The target was a phage tail terminator family protein from Veillonella, possibly a single domain of it.

Target sequence: MIGTAEIIKALTVNVRNILNVKVNDSDIEEGFDRPSFFIDIEEIDDSELTTEYYYDTYHLELYYFATDSKIGFKELLEVRQKLRELFSSRIETEEGFGITFDEVTHFINKEDKVLHTTFDVLAVQRIPDNGDEPMIEELEVNIK

Starting design, a 64-residue minibinder: NLKVTLKIIDRNGKVGEMRMPLNQLLYFEGNKSLAEAAREAYDIIVESGAEDEDEVTIKMKFKR

Every structure and binding effect described here was computed, not measured.

The binder's third strand paired backbone to backbone with the target's C-terminal stretch, M135 to K144, while its second helix lay against target I136, L139 and V141. Binder M18, P21, Q24 and F28 covered a largely hydrophobic surface that included target L49, Y55, T100, L122 and V124. Binder D10 and R11 met the target's T50–E52 loop. Each variant was compared with its parent, the best design up to that point.

## Variant 1: E29P+K59H

Predicted binding was stronger, and this variant became the parent. In the loop after the first helix, binder P29 kept the backbone hydrogen bond to target Y53 and added packing against target V124. Proline may suit this spot by stiffening the loop and offering a nonpolar ring. Binder H59 kept the strand pairing with target E140. Neither change was tested alone.

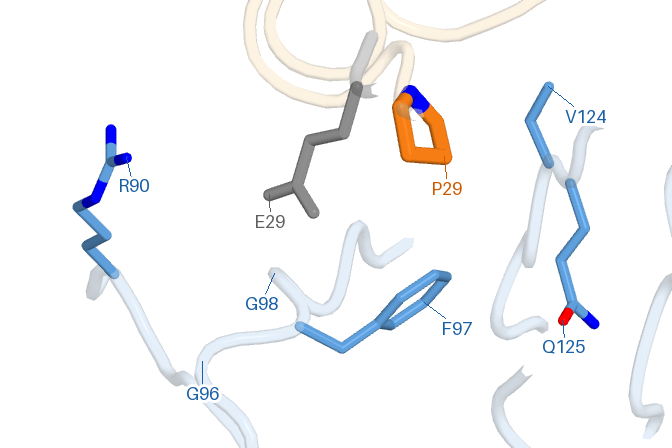
E29P near target V124 and Q125, with the old side chain in gray, the new one in orange and target residues in blue. Only one of the repeated predictions is pictured each time, with dashes for its possible hydrogen bonds; the text follows the consensus of the predictions, so the two can differ.

## Variant 2: K61A

Computed binding was about the same, so the parent stayed. Alanine in the third strand preserved both the backbone bonds to target E137 and E138 and the packing on E138, suggesting that the long, charged side chain was dispensable.

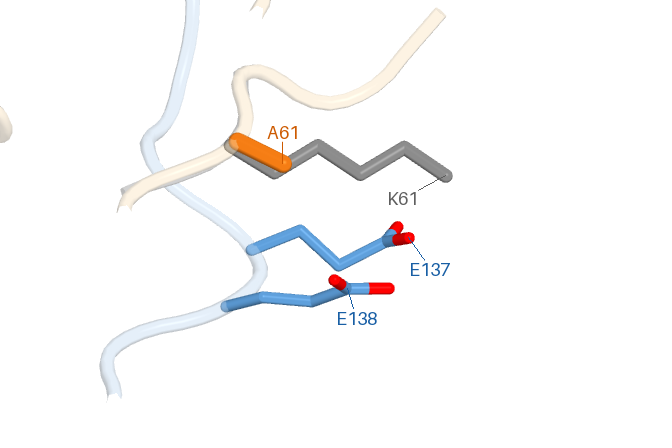
K61A beside target E137 and E138.

## Variant 3: S48N

The score did not separate this variant from the parent. On the second helix, serine had only grazed target I143. Asparagine packed against it, as did binder D54, but the added contact brought no evident benefit.

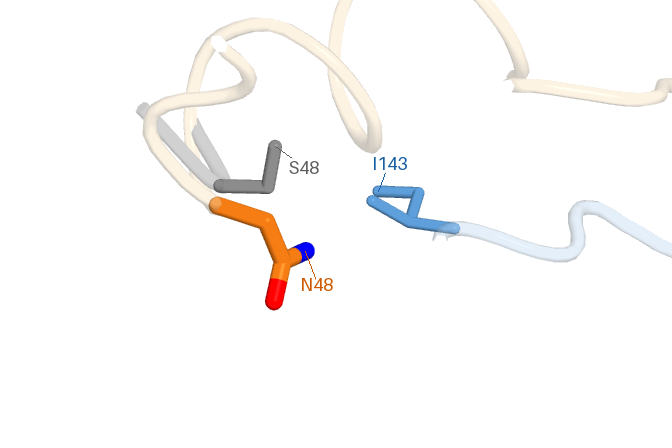
S48N beside target I143.

## Variant 4: Y27P+E55Y

This pair was predicted to bind more weakly and was dropped. Binder Y27 had hydrogen-bonded to target R90 and lain against R90 and G98; proline kept only the R90 packing. Binder P21 and Q24 also lost their packing on target T100, while position 55 kept its backbone bond to target K144. Proline may have distorted the first helix, though the tyrosine's share of the loss is unknown.

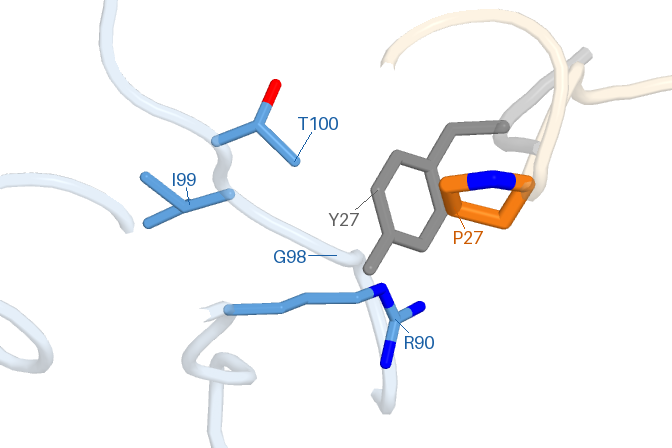
Y27P near target R90, G98 and T100.

## Variant 5: Q24K

Computed binding went down sharply. From the first helix, glutamine had hydrogen-bonded to target T100 and packed on T100 and V124. Lysine turned instead to target L122, bonding to its backbone, and binder P29 lost its bond to target Y53. A neutral amide probably suits this mostly nonpolar surface better than a charge. Q24 stayed.

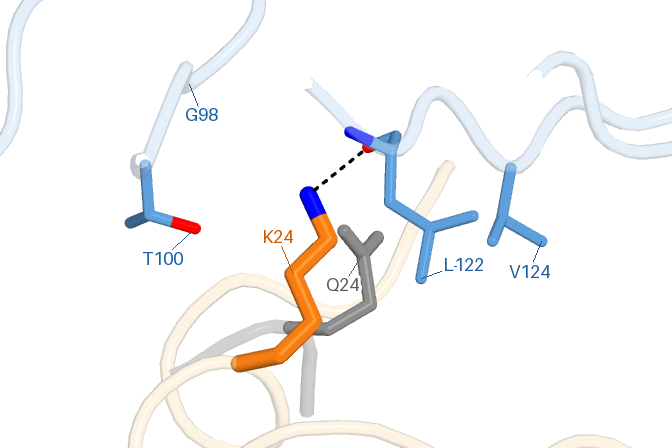
Q24K among target T100, L122 and V124.

## Variant 6: L34T

The variant was superior by the score and became the new parent. Leucine, on the second helix, had packed against target Y53 and I136, whereas threonine only brushed them and P134. Elsewhere, binder I8 and D10 gained packing on target T50 and T51, and R11 bonded to the backbone of target D132, although other contacts were lost. A smaller, uncharged residue may have let the binder settle differently; the local contacts alone did not explain the gain.

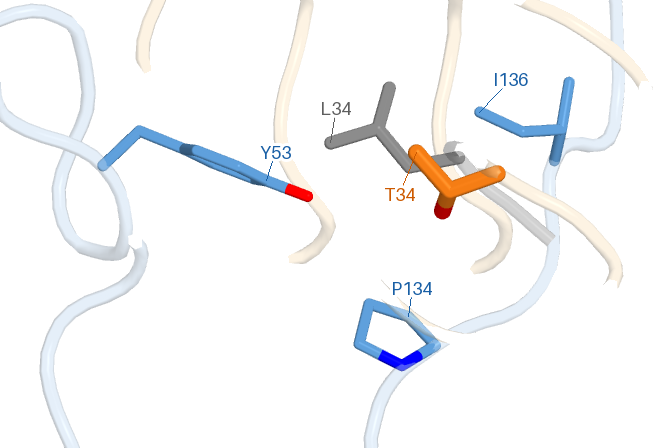
L34T near target Y53, P134 and I136.

## Variant 7: G16V

Predicted binding was much weaker, and glycine was retained. G16, in the second strand, had sat just within reach of target L49 and T50. Valine packed on T50, but binder I8 lost both of those residues and binder N12 lost its hydrogen bond to target T51. The branched side chain seems to have wedged the surfaces apart.

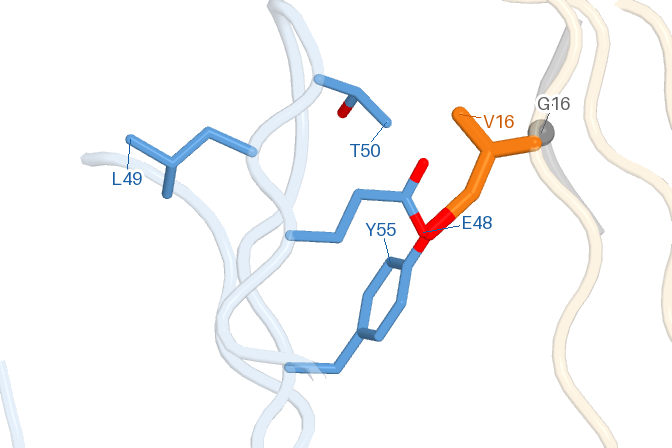
G16V beside target L49 and T50.

## Variant 8: K63E

Reversing this charge left computed binding essentially unchanged, and the parent stood. Just past the third strand, glutamate kept the backbone bond to target M135 and added packing on it. The side chain's charge appeared to matter little.

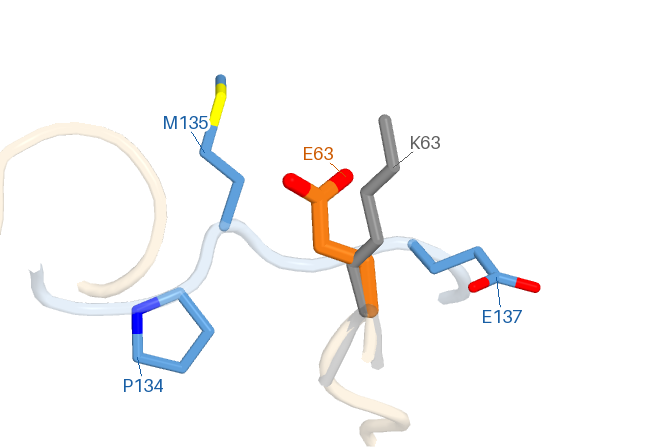
K63E near target M135 and E137.

## Variant 9: F28E+T34D

By the model, this variant was far less likely to bind, and it was set aside. The loop residue F28 had packed on target Y53 and V124, while glutamate scarcely reached V124 and Q125. Binder D34 gained a hydrogen bond to target Y53 and a salt bridge to target R126. Losing the aromatic ring or placing acids against a nonpolar patch could each have outweighed those bonds.

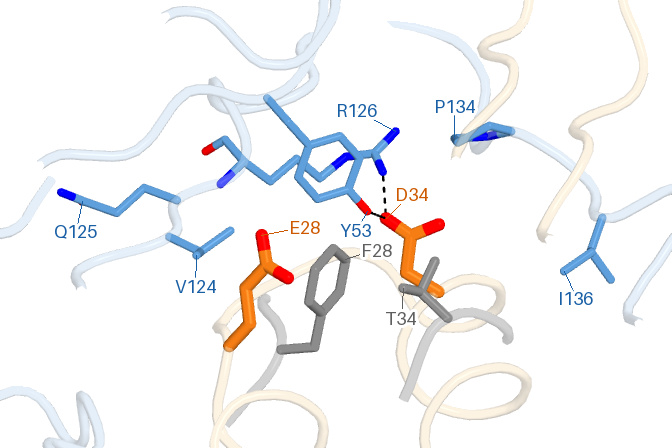
F28E and T34D near target Y53, V124 and R126.

## Variant 10: I45K+K61R

Predicted binding held level, so neither change was kept. Binder position 45, on the second helix, gave up its packing on target V141 and only skimmed I143. Arginine at 61 preserved the strand pairing and moved the salt bridge from target E137 to E138.

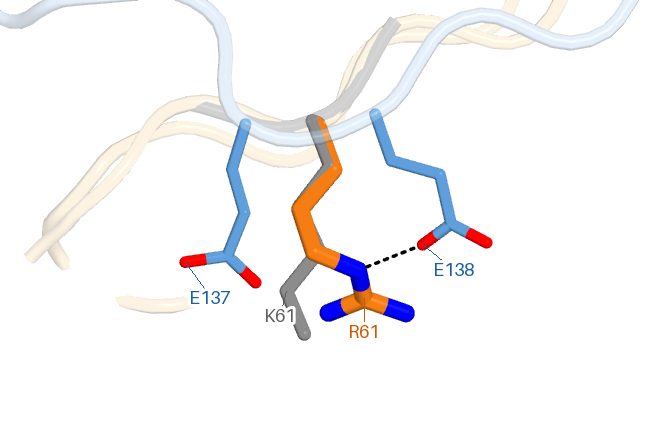
K61R beside target E137 and E138.

## Variant 11: E55A+K61Q

This variant tied with the parent by the score and was not adopted. The binder lost side-chain packing on target K144 and E138, along with the salt bridge to E137, yet both positions kept their backbone bonds. The strand pairing again seemed to depend little on these side chains.

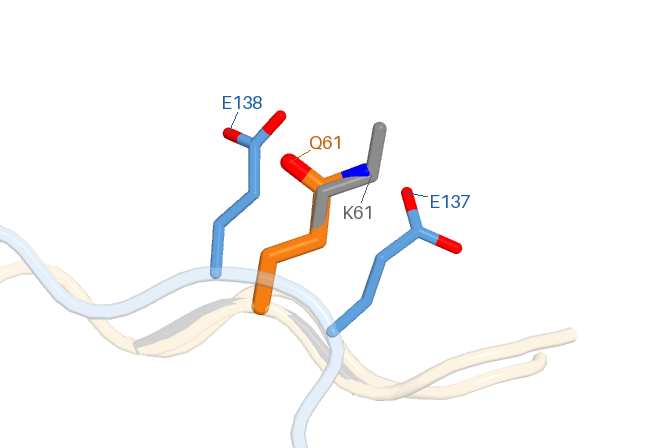
K61Q beside target E137 and E138.

## Variant 12: E55N+V56A

Computed binding barely moved, and the parent remained. At the start of the third strand, N55 lost the backbone bond to target K144, and A56 largely withdrew from target I143. Binder D54 took over both contacts, which may have compensated.

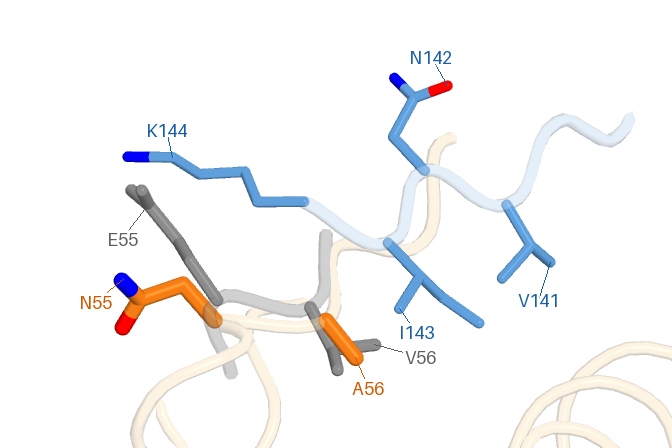
E55N and V56A along target N142, I143 and K144.

## Variant 13: P29E+H59K

Restoring these starting residues made predicted binding much weaker. Binder E29 kept the backbone bond to target Y53 but lost the packing that proline by now made on Y53, V124 and Q125. K59 still paired with target E140 but lacked the histidine's hydrogen bond to target N142. The result supported keeping P29 and H59, without showing which mattered more.

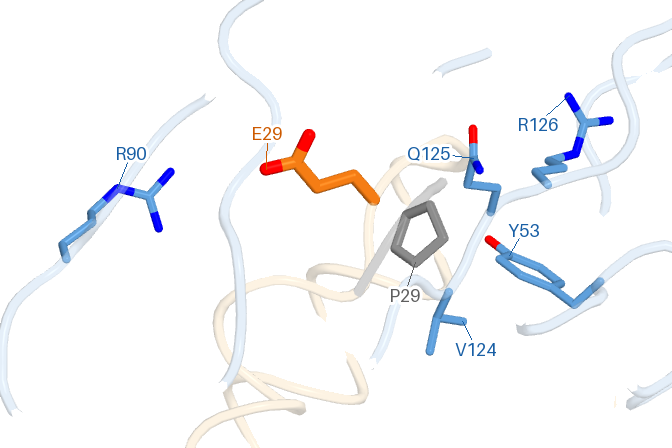
P29E near target Y53, V124 and Q125.

## Variant 14: M18L+V56A

The model rated this variant about as likely to bind as the parent, which was kept. In the second strand, M18 had rested on target L49, Y55, L122 and V124. Leucine reached all but V124, apparently enough nonpolar cover. Binder A56 again loosened its contact with target I143.

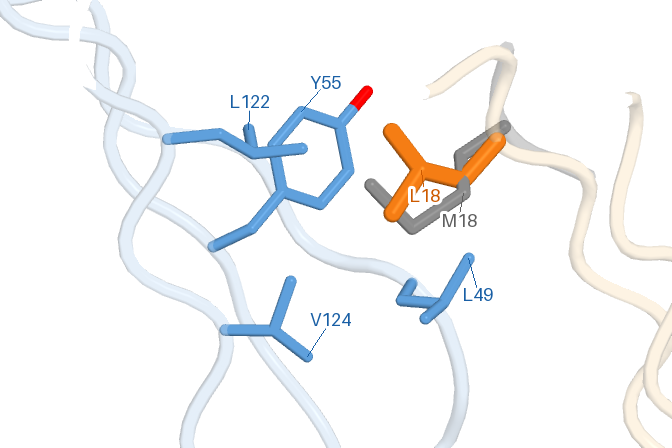
M18L among target L49, Y55, L122 and V124.

## Variant 15: M18R

The variant was inferior by the score, so M18 stayed. Arginine kept the packing on target Y55 and hydrogen-bonded to target T57, but gave up L49, L122 and V124. Since leucine had been tolerated, this patch probably needs a hydrophobic partner rather than methionine specifically.

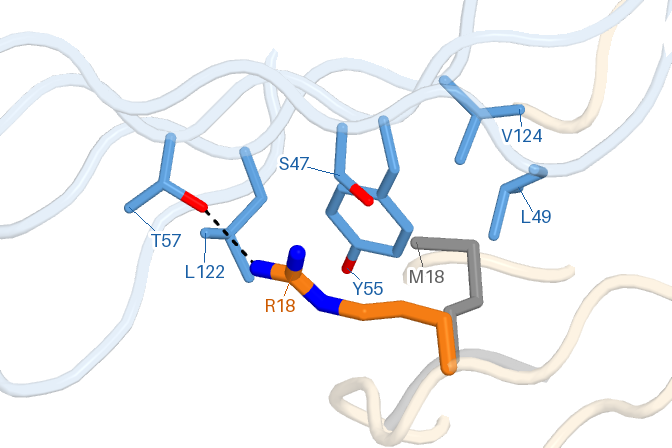
M18R near target L49, Y55, T57, L122 and V124.

## Variant 16: Y27W

There was no appreciable shift in predicted binding, and tyrosine was kept. Tryptophan lost the hydrogen bond to target R90 but still lay against R90 and G98, suggesting that an aromatic face was sufficient here.

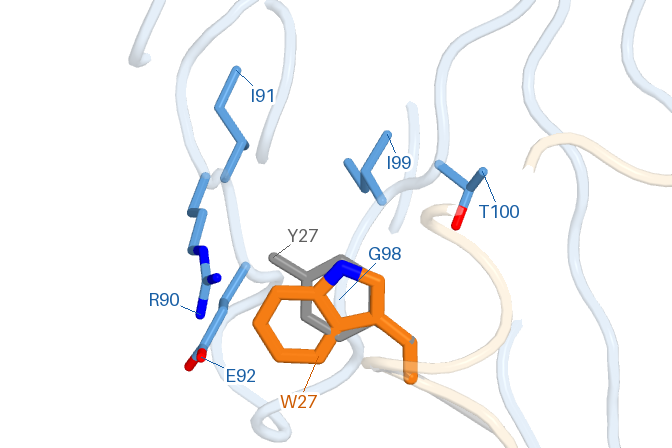
Y27W beside target R90 and G98.

## Variant 17: D10N

Computed binding stayed near the parent's, and the change was not taken. At the end of the first strand, aspartate had hydrogen-bonded to target T50 and T51; asparagine bonded to T51 and E52 instead. Binder R11 lost its salt bridge to target E52 but also moved clear of the like-charged target R126, so the effects may have offset each other.

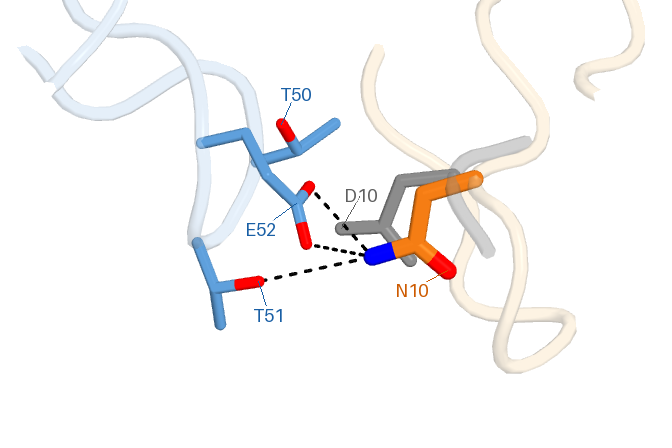
D10N beside target T50, T51 and E52.

## The final design

The best design was variant 6, carrying E29P+L34T+K59H. It was predicted to bind far more tightly than the starting design, and its interface was modelled with confidence.

Final sequence: NLKVTLKIIDRNGKVGEMRMPLNQLLYFPGNKSTAEAAREAYDIIVESGAEDEDEVTIHMKFKR

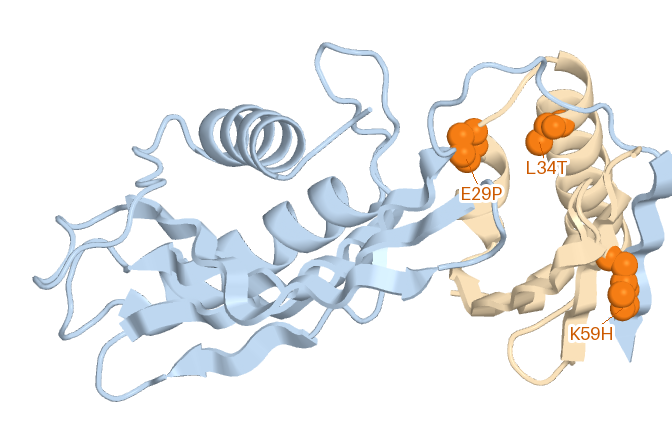
The final complex, with the target in pale blue, the binder in pale orange and side chains that differ from the start as orange spheres.

## What the target wants

The predictions favored a binder that paired a strand with target M135–K144 and covered the hydrophobic surface around target L49, Y53, Y55, L122 and V124. On the binder, that meant methionine or leucine at 18, glutamine at 24 facing target T100, and tyrosine or tryptophan at 27 facing target R90. They also favored glycine at 16, threonine over leucine at 34, and P29 together with H59. F28 appeared worth keeping, though it was never changed alone.

Binder positions 61 and 63 accepted varied side chains with their backbone bonds intact, and position 10 accepted aspartate or asparagine. The predictions argued against added bulk at 16, positive charge at 18 or 24, acids at both 28 and 34 and, less certainly, proline at 27. New polar bonds did not rescue the variants that put charges on the hydrophobic surface.